# Substitutions at the interface of a minibinder with a Pirellulaceae ankyrin repeat protein

The target is an ankyrin repeat domain-containing protein from Pirellulaceae.

Target sequence: MLVLVALVGGVLTAWRHWVFWPAQQERLGELILVSFPKPQMVDEIETMVRHNPALMNQQGLMTWAAMYGSSEFCEDLLDAGCDPNESS

Starting binder sequence: LHDEILSLLEGGSRASFRLTVKVAELYKVLMRAIEEGDEVSPAELLREFARRRREFEEFLREHGGEIPPETVELARSIAREIEEEFAAAV

Backbone model:
Amino acid sequence: MLVLVALVGGVLTAWRHWVFWPAQQERLGELILVSFPKPQMVDEIETMVRHNPALMNQQGLMTWAAMYGSSEFCEDLLDAGCDPNESS
Amino acid sequence: LHDEILSLLEGGSRASFRLTVKVAELYKVLMRAIEEGDEVSPAELLREFARRRREFEEFLREHGGEIPPETVELARSIAREIEEEFAAAV
Repeated sequence: MLVLVALVGGVLTAWRHWVFWPAQQERLGELILVSFPKPQMVDEIETMVRHNPALMNQQGLMTWAAMYGSSEFCEDLLDAGCDPNESS
Repeated sequence: LHDEILSLLEGGSRASFRLTVKVAELYKVLMRAIEEGDEVSPAELLREFARRRREFEEFLREHGGEIPPETVELARSIAREIEEEFAAAV
């Protein structure tokens, strides 16, 4: 039933927009406030951002990446156009 | 020391950002020595620090001309402070 598929797709899109993305952004904002993250947390943060490029606008991410992130992750952010002079 | 490293980002260029990353790599080895010193052998810490120091010097040789001399000198001063603290921690 094409109408049913369209309704489910509309609900999933609304859920991603109003629930999933704000929750992911909030979680990222909390994770990057931790000083000296363990390697597992570094991997979690980097994986989260790589899978959800919309998260690259998170305030403080470039600063976090410079201090704690891998060199590869820092280069990924630069290649994506993230501002190296993020005073946020 | 943490705030001094972050001040390197005020340059605003890709080169200044990469310089900050290199200095931060040295700082991470120092913090491992302070916080995990009993769990990691001194020899491993010394090898890692030497590697990061070499990478820092190579970066400055290859790209230092792209960075304001003031920022380069600040980065060298910070790296020296890190090295001194690392020697004391090991």

None of these binders has been made or assayed; their structures and binding effects are all computed predictions.

## The middle of helix 2 and the surface around target Met67

The first mutant has isoleucine in place of Val21 and arginine in place of Glu25, both in binder helix 2. With these substitutions, predicted binding is far weaker than for the starting design. Val21 rests against target Ala66 and Cys74, and Glu25 grazes target Gly69 and Ser71. The mutant cannot be placed reliably on the target, so crowding by the larger side chains is only a conjecture. The starting design remains the template, the best design so far on which each mutant is built.

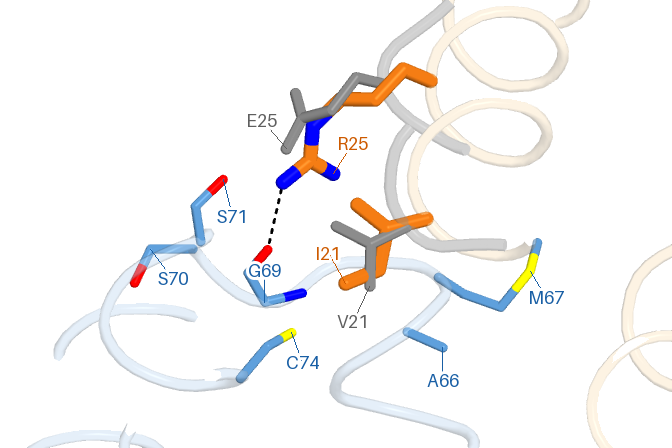
Isoleucine in place of Val21 and arginine in place of Glu25 near target Ala66, Ser71 and Cys74, with old side chains gray, new ones orange and target residues blue. The close-ups each come from a single predicted structure, whose polar contacts are dashed; the text counts only contacts that most of the models share.

Tyrosine in place of His2, together with tryptophan in place of Gly12, is predicted to reduce affinity greatly. In the template, His2 of helix 1 lies against target Met67, and the loop residue Gly12 just reaches target Pro84 and Asn85. No dependable binding mode emerges for the mutant. The loop may lack room for tryptophan or need glycine's flexibility, but either substitution could be responsible.

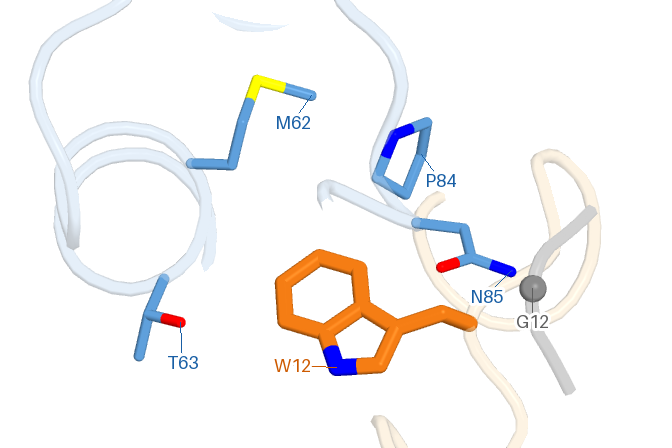
Tryptophan in place of Gly12, with target Met62, Thr63, Pro84 and Asn85.

Consider leucine in place of both Ile5 and Lys28, which tends to worsen modelled binding. Leu5 still meets target Met67, although binder His2 no longer does. In helix 2, Leu28 stays against target Tyr68 and adds Phe36, but cannot make lysine's hydrogen bond to the target Gly69 backbone. The added nonpolar contact may not repay that loss, though the two substitutions are not separated.

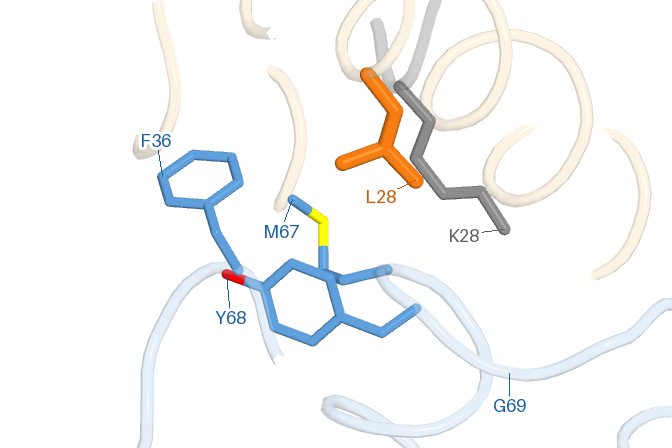
Leucine in place of Lys28, with target Phe36, Tyr68 and Gly69.

Aspartate in place of Phe17, combined with isoleucine in place of Val21, seems to hurt predicted binding severely. Phe17 of helix 2 occupies a nonpolar pocket formed by target Met62, Ala66, Cys74, Leu78 and Pro84, where burying a carboxylate should be costly. However, the mutant yields no trustworthy complex, just like the earlier one with Ile21, so aspartate cannot take all the blame.

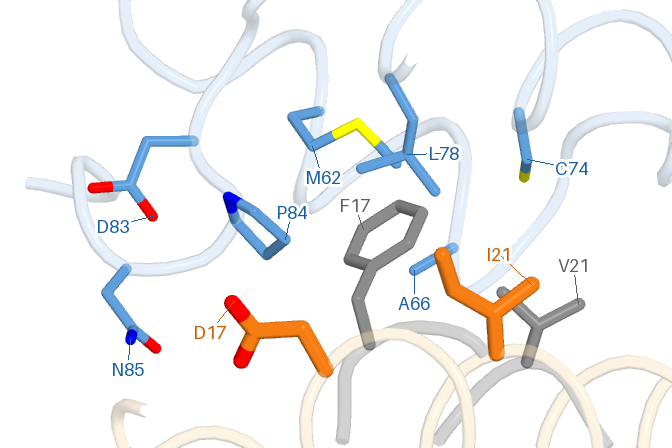
Aspartate in place of Phe17 and isoleucine in place of Val21, with target Met62, Ala66, Cys74 and Leu78.

Aspartate in place of His2 and methionine in place of Ala24 are expected to render the binder less potent at binding. Met24 retains alanine's contact with target Met67, whereas Asp2 leaves that residue and only brushes target Phe36. Binder Ile5 also loses Met67, and binder Tyr27 loses both Met67 and Phe36. The longer side chain at 24 may displace its neighbours, or the new charge may suit this nonpolar patch poorly. The template is still the starting design.

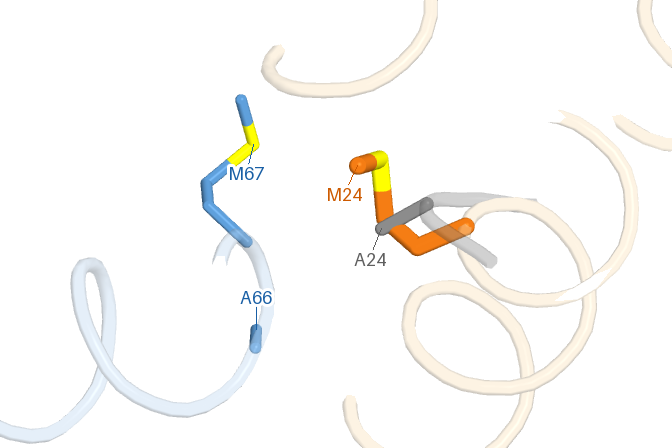
Methionine in place of Ala24, with target Ala66 and Met67.

## The aromatic contacts and the region around the loop

For the mutant with tyrosine in place of Phe17 and phenylalanine in place of Met31, computed affinity is higher than for the template. Tyr17 keeps the ring's pocket contacts, and its hydroxyl adds hydrogen bonds to the backbone of target Met62 and Ala66. Further along helix 2, Phe31 meets target Phe36 as methionine does, now ring against ring. Either substitution could supply the gain, and both enter the template.

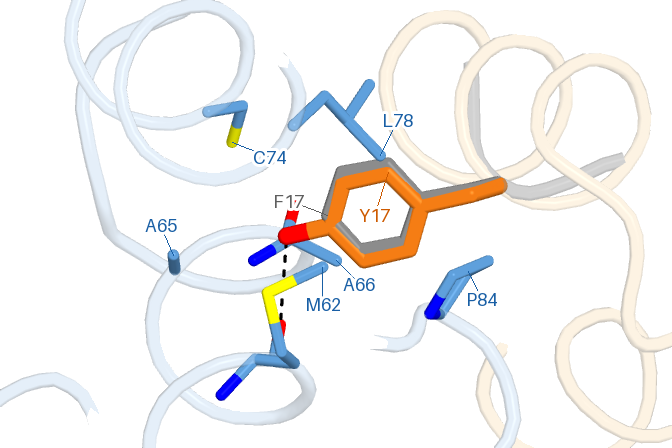
Tyrosine in place of Phe17, with target Met62, Ala66, Cys74, Leu78 and Pro84.

With methionine in place of Ser13, predicted binding is weaker than for the new template. Both side chains only skim target Pro84 from the binder's loop, so the contacts do not explain the decline. Serine may suit the turn into helix 2, a setting where small hydroxyl-bearing residues are common.

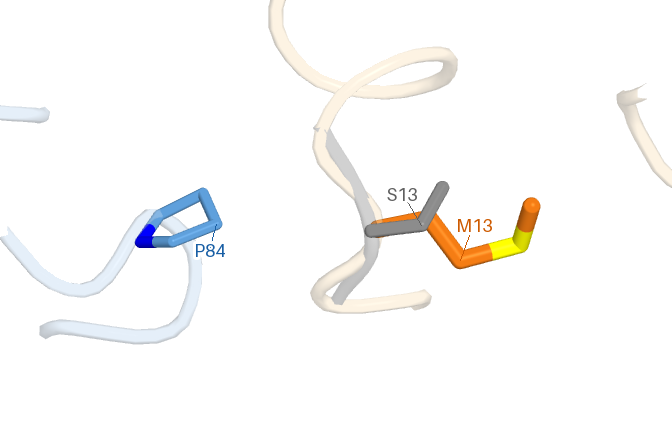
Methionine in place of Ser13, with target Pro84.

Threonine in place of Ser13, along with glutamine in place of Arg18, is predicted to preserve affinity. Thr13 keeps a hydroxyl and the same faint contact with target Pro84. In helix 2, Gln18 exchanges the salt bridge to target Glu75 for a hydrogen bond and still leans on target Leu78. Binder Arg14 takes up a salt bridge with Glu75 while releasing the Leu78 backbone, and binder Val21 gains contact with target Ser71. These exchanges may balance out, and neither substitution is kept.

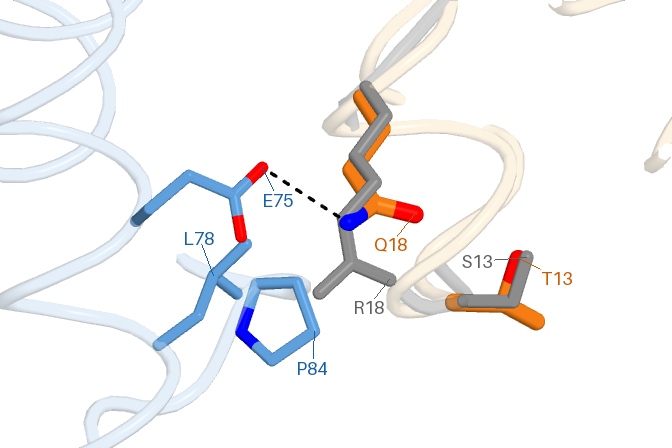
Glutamine in place of Arg18 and threonine in place of Ser13, with target Glu75, Leu78 and Pro84.

Next comes leucine in place of Tyr27, which tends to worsen computed binding. From helix 2, the tyrosine spans target Phe36 and Met67, whereas leucine misses the former and scarcely reaches the latter. A nonpolar side chain alone appears insufficient here without the reach and flat face of a ring.

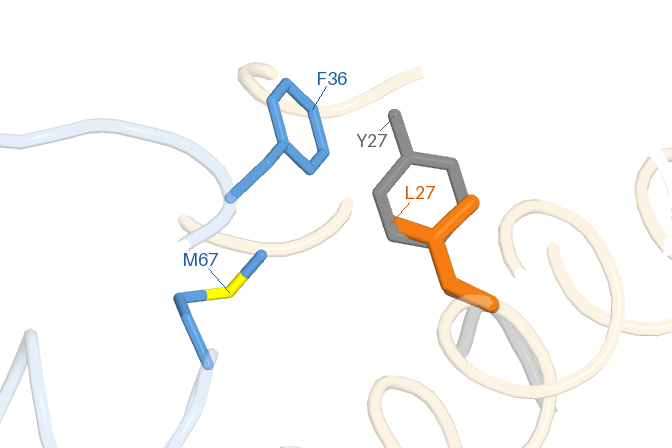
Leucine in place of Tyr27, with target Phe36 and Met67.

Methionine in place of Leu9 seems not to matter for predicted binding. Either side chain sits against target Thr63, which Leu6, a turn away in binder helix 1, also contacts in the mutant. The two nonpolar residues are similar in size and apparently do the same job. The template retains leucine.

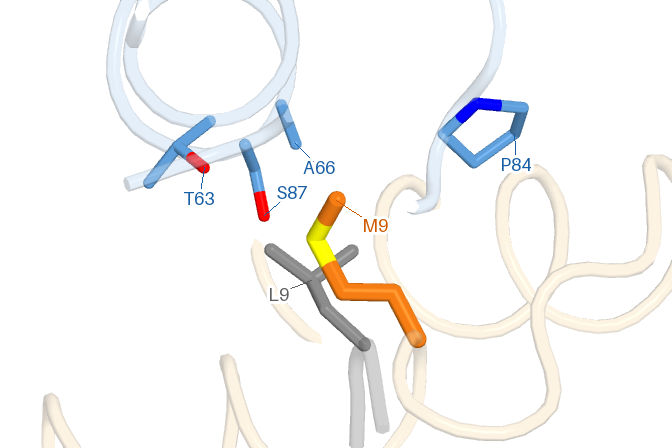
Methionine in place of Leu9, with target Thr63, Ala66 and Pro84.

Alanine in place of Ser13 and phenylalanine in place of Tyr27 render the design a less potent binder in the prediction. Ala13 makes only glancing contact with target Pro84 and Asn85, while Phe27 holds target Phe36 but loses Met67. The cost could lie in that lost contact or in removing the loop's hydroxyl. Both substitutions are set aside.

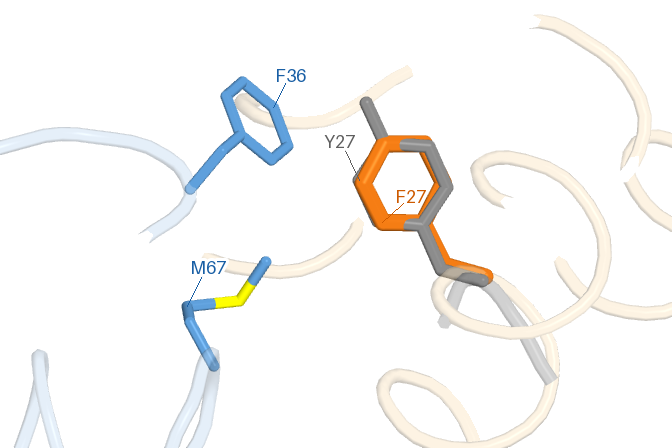
Phenylalanine in place of Tyr27, with target Phe36 and Met67.

## The two ends of the site, near target Tyr68 and Glu75

For alanine in place of His2, modelled affinity is lower than for the template. Here histidine touches target Met67 and hydrogen-bonds to target Tyr68. Alanine loses the bond and nearly all of the Met67 contact, although binder Leu6 gains target Thr63. The losses plausibly contribute in this setting, without showing that only histidine can serve.

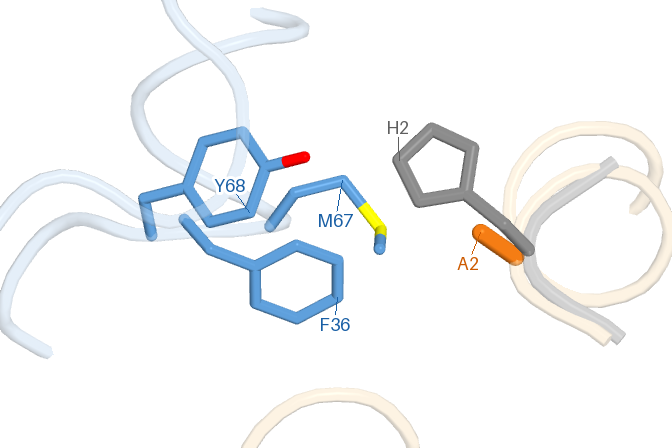
Alanine in place of His2, with target Phe36, Met67 and Tyr68.

With arginine in place of Lys28, binding is predicted to be stronger than for the template. The side chain still lies along target Tyr68, but its backbone hydrogen bond moves from target Gly69 to Met67. The broad guanidinium group may meet the backbone with better geometry, enough to outweigh a lost hydrogen bond between binder Glu25 and target Ser71. Arg28 joins the template.

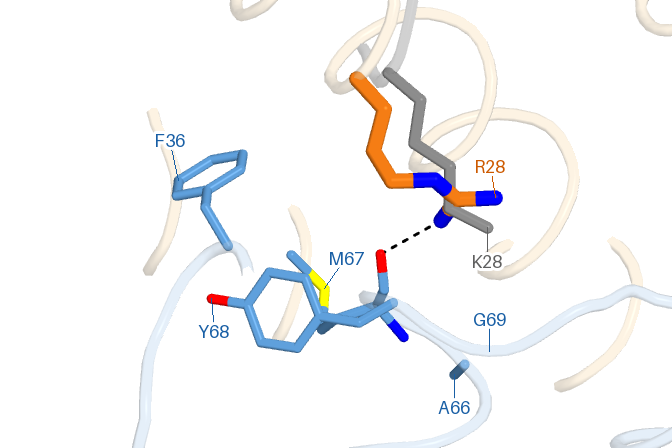
Arginine in place of Lys28, with target Met67, Tyr68 and Gly69.

Glutamate in place of Arg14, paired with methionine in place of Arg18, is predicted to leave affinity about the same. The salt bridges to target Asp79 and Glu75 disappear, as does the hydrogen bond to the target Leu78 backbone. Both new side chains still cover Leu78, Met18 also lies against Glu75, and binder Glu25 regains its bond to target Ser71. Packing may therefore count as much as charge pairing at this end of helix 2. The template is unchanged.

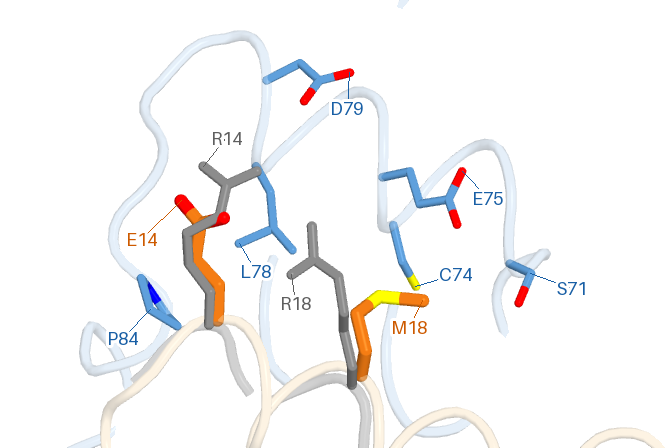
Methionine in place of Arg18 and glutamate in place of Arg14, with target Glu75, Leu78 and Asp79.

Take leucine in place of Phe31, which tends to weaken predicted binding. Leucine still contacts target Phe36, and binder Val21 gains target Ser71, but binder Tyr27 comes away from Phe36. The penalty may arise from that effect on the neighbouring ring more than from the smaller side chain itself. Phe31 stays.

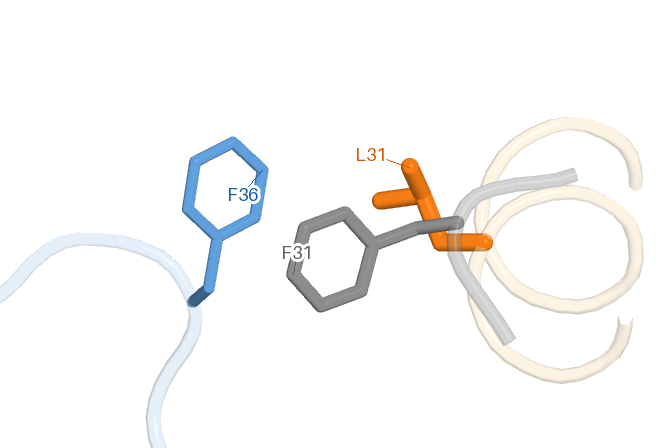
Leucine in place of Phe31, with target Phe36.

Proline in place of His2, with methionine in place of Arg18, seems to help computed binding. Pro2 gives up the hydrogen bond to target Tyr68 and hardly touches Met67, while Met18 trades the salt bridge with target Glu75 for packing and stays on Leu78. Binder Glu25 recovers its bond to target Ser71, but binder Arg14 releases the Leu78 backbone and binder Tyr27 leaves Met67.

These changes, mostly losses, do not explain the gain. Proline often suits the first turn of a helix and might compensate in a way alanine cannot, but neither substitution is examined alone. Both are carried forward.

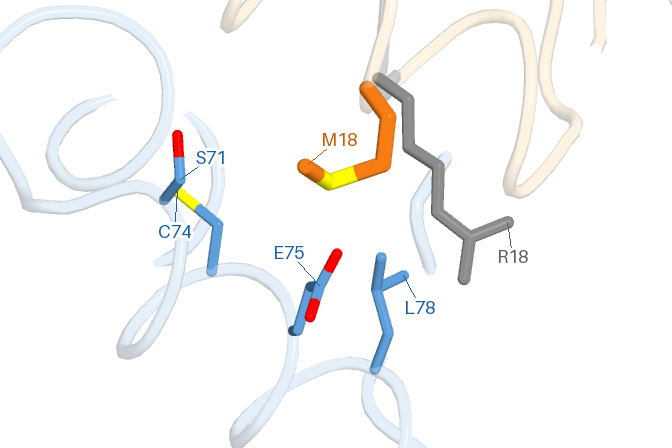
Methionine in place of Arg18, with target Glu75 and Leu78.

## The centre of the site and its flanks

For arginine in place of Val21, expected affinity is lower than for the template. Valine fits against target Ala66, Ser71 and Cys74. Arginine keeps Ala66 and Cys74 and forms hydrogen bonds to Ser71 and the backbone of target Ala65 and Gly69. Although binder Leu6 gains target Thr63, binder Ile5 loses target Met67, and binder Met18 loses target Glu75 and Leu78. Accommodating a long side chain at the centre probably loosens the packing on either side, and Val21 is retained.

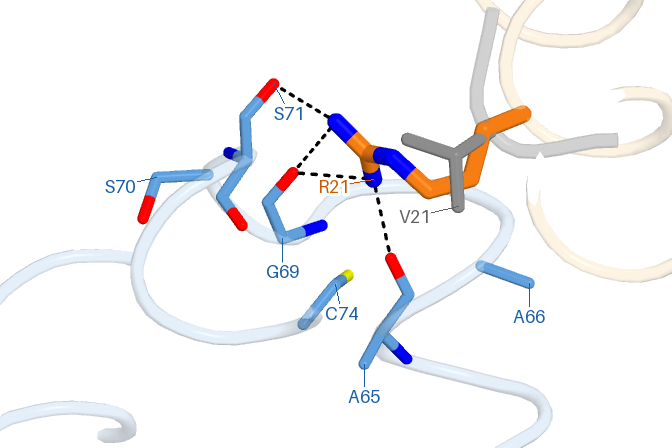
Arginine in place of Val21, with target Ala65, Ala66, Gly69, Ser71 and Cys74.

With phenylalanine in place of Tyr27, this time alone, modelled binding is about the same as for the template. Either ring meets target Phe36, so the hydroxyl appears dispensable. Tyr27 already lacks its contact with target Met67 in this template, and the earlier decline with Phe27 could thus reflect either that contact or the accompanying Ala13. Tyrosine stays.

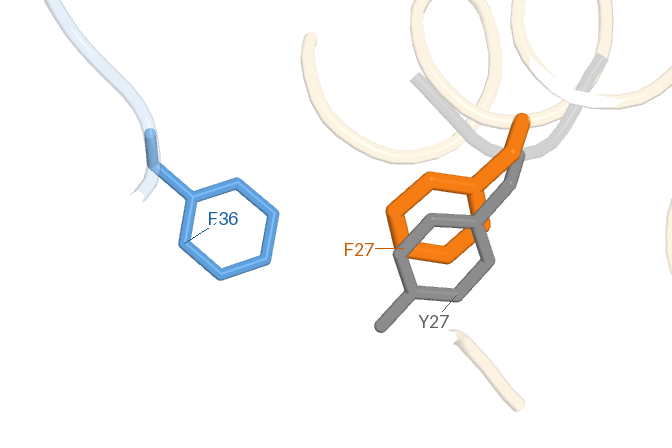
Phenylalanine in place of Tyr27, with target Phe36.

Valine in place of both Leu9 and Phe31 is predicted to preserve affinity. In this template Leu9 only grazes target Thr63, Ala66, Pro84 and Asn85, so Val9, which just reaches Pro84 and Asn85, probably has little to lose. Val31 maintains contact with target Phe36, and so does binder Tyr27, in contrast to the Leu31 mutant. Binder Leu6 gains target Thr63 as binder Ile5 loses target Met67. Neither valine is adopted.

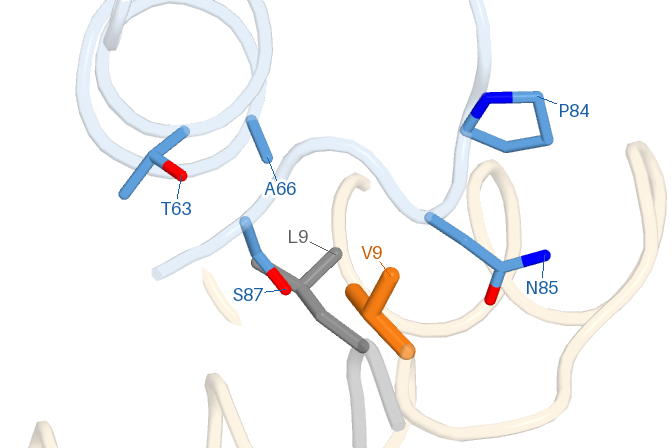
Valine in place of Leu9, with target Thr63, Ala66, Pro84 and Asn85.

## The interface as a whole

The best design carries Pro2, Tyr17, Met18, Arg28 and Phe31. It is predicted to bind far better than the starting design, and its interface is modelled with confidence.

Final binder sequence: LPDEILSLLEGGSRASYMLTVKVAELYRVLFRAIEEGDEVSPAELLREFARRRREFEEFLREHGGEIPPETVELARSIAREIEEEFAAAV

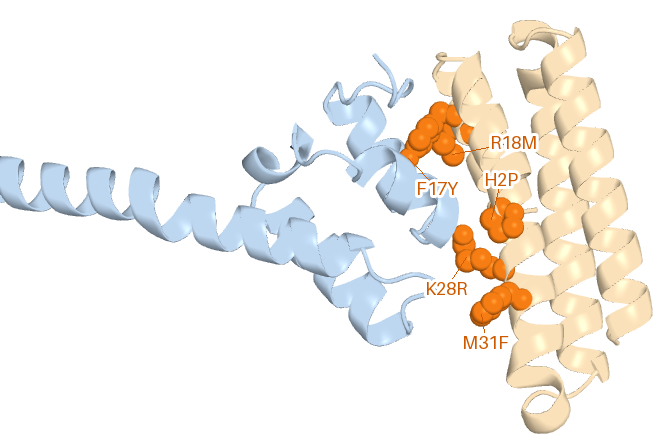
The final complex, with the target pale blue, the binder pale orange and the side chains that differ from the start as orange spheres.

The predictions favor a largely nonpolar face on binder helix 2, supplemented by hydrogen bonds to the target backbone. Tyrosine at 17 offers both features in the pocket around target Met62 and Ala66, although its gain comes jointly with Phe31. Arginine at 28, lying on target Tyr68 and bonding to the Met67 backbone, is the only substitution that improves predicted binding alone. Between them, the favored residues are small: valine at 21 and alanine at 24.

Target Phe36 is best served by an aromatic ring at binder position 27 and a nonpolar neighbour at 31, where phenylalanine fares better than leucine and valine is tolerated alongside Val9. Binder Ile5 and Leu6 cover target Met67. Positions 14 and 18 appear to need side chains that reach target Leu78, with salt bridges optional. Proline at 2 is favored in combination with Met18, and position 9 accepts several nonpolar residues.

The predictions argue against arginine at 21, leucine at 27, alanine at 2 and methionine for the loop serine at 13. On the less certain evidence of paired substitutions, they also discourage a charge at 17, added bulk at 12, 21 or 24, and loss of the hydrogen bond donor at 28. New hydrogen bonds appear worthwhile when the surrounding packing survives them.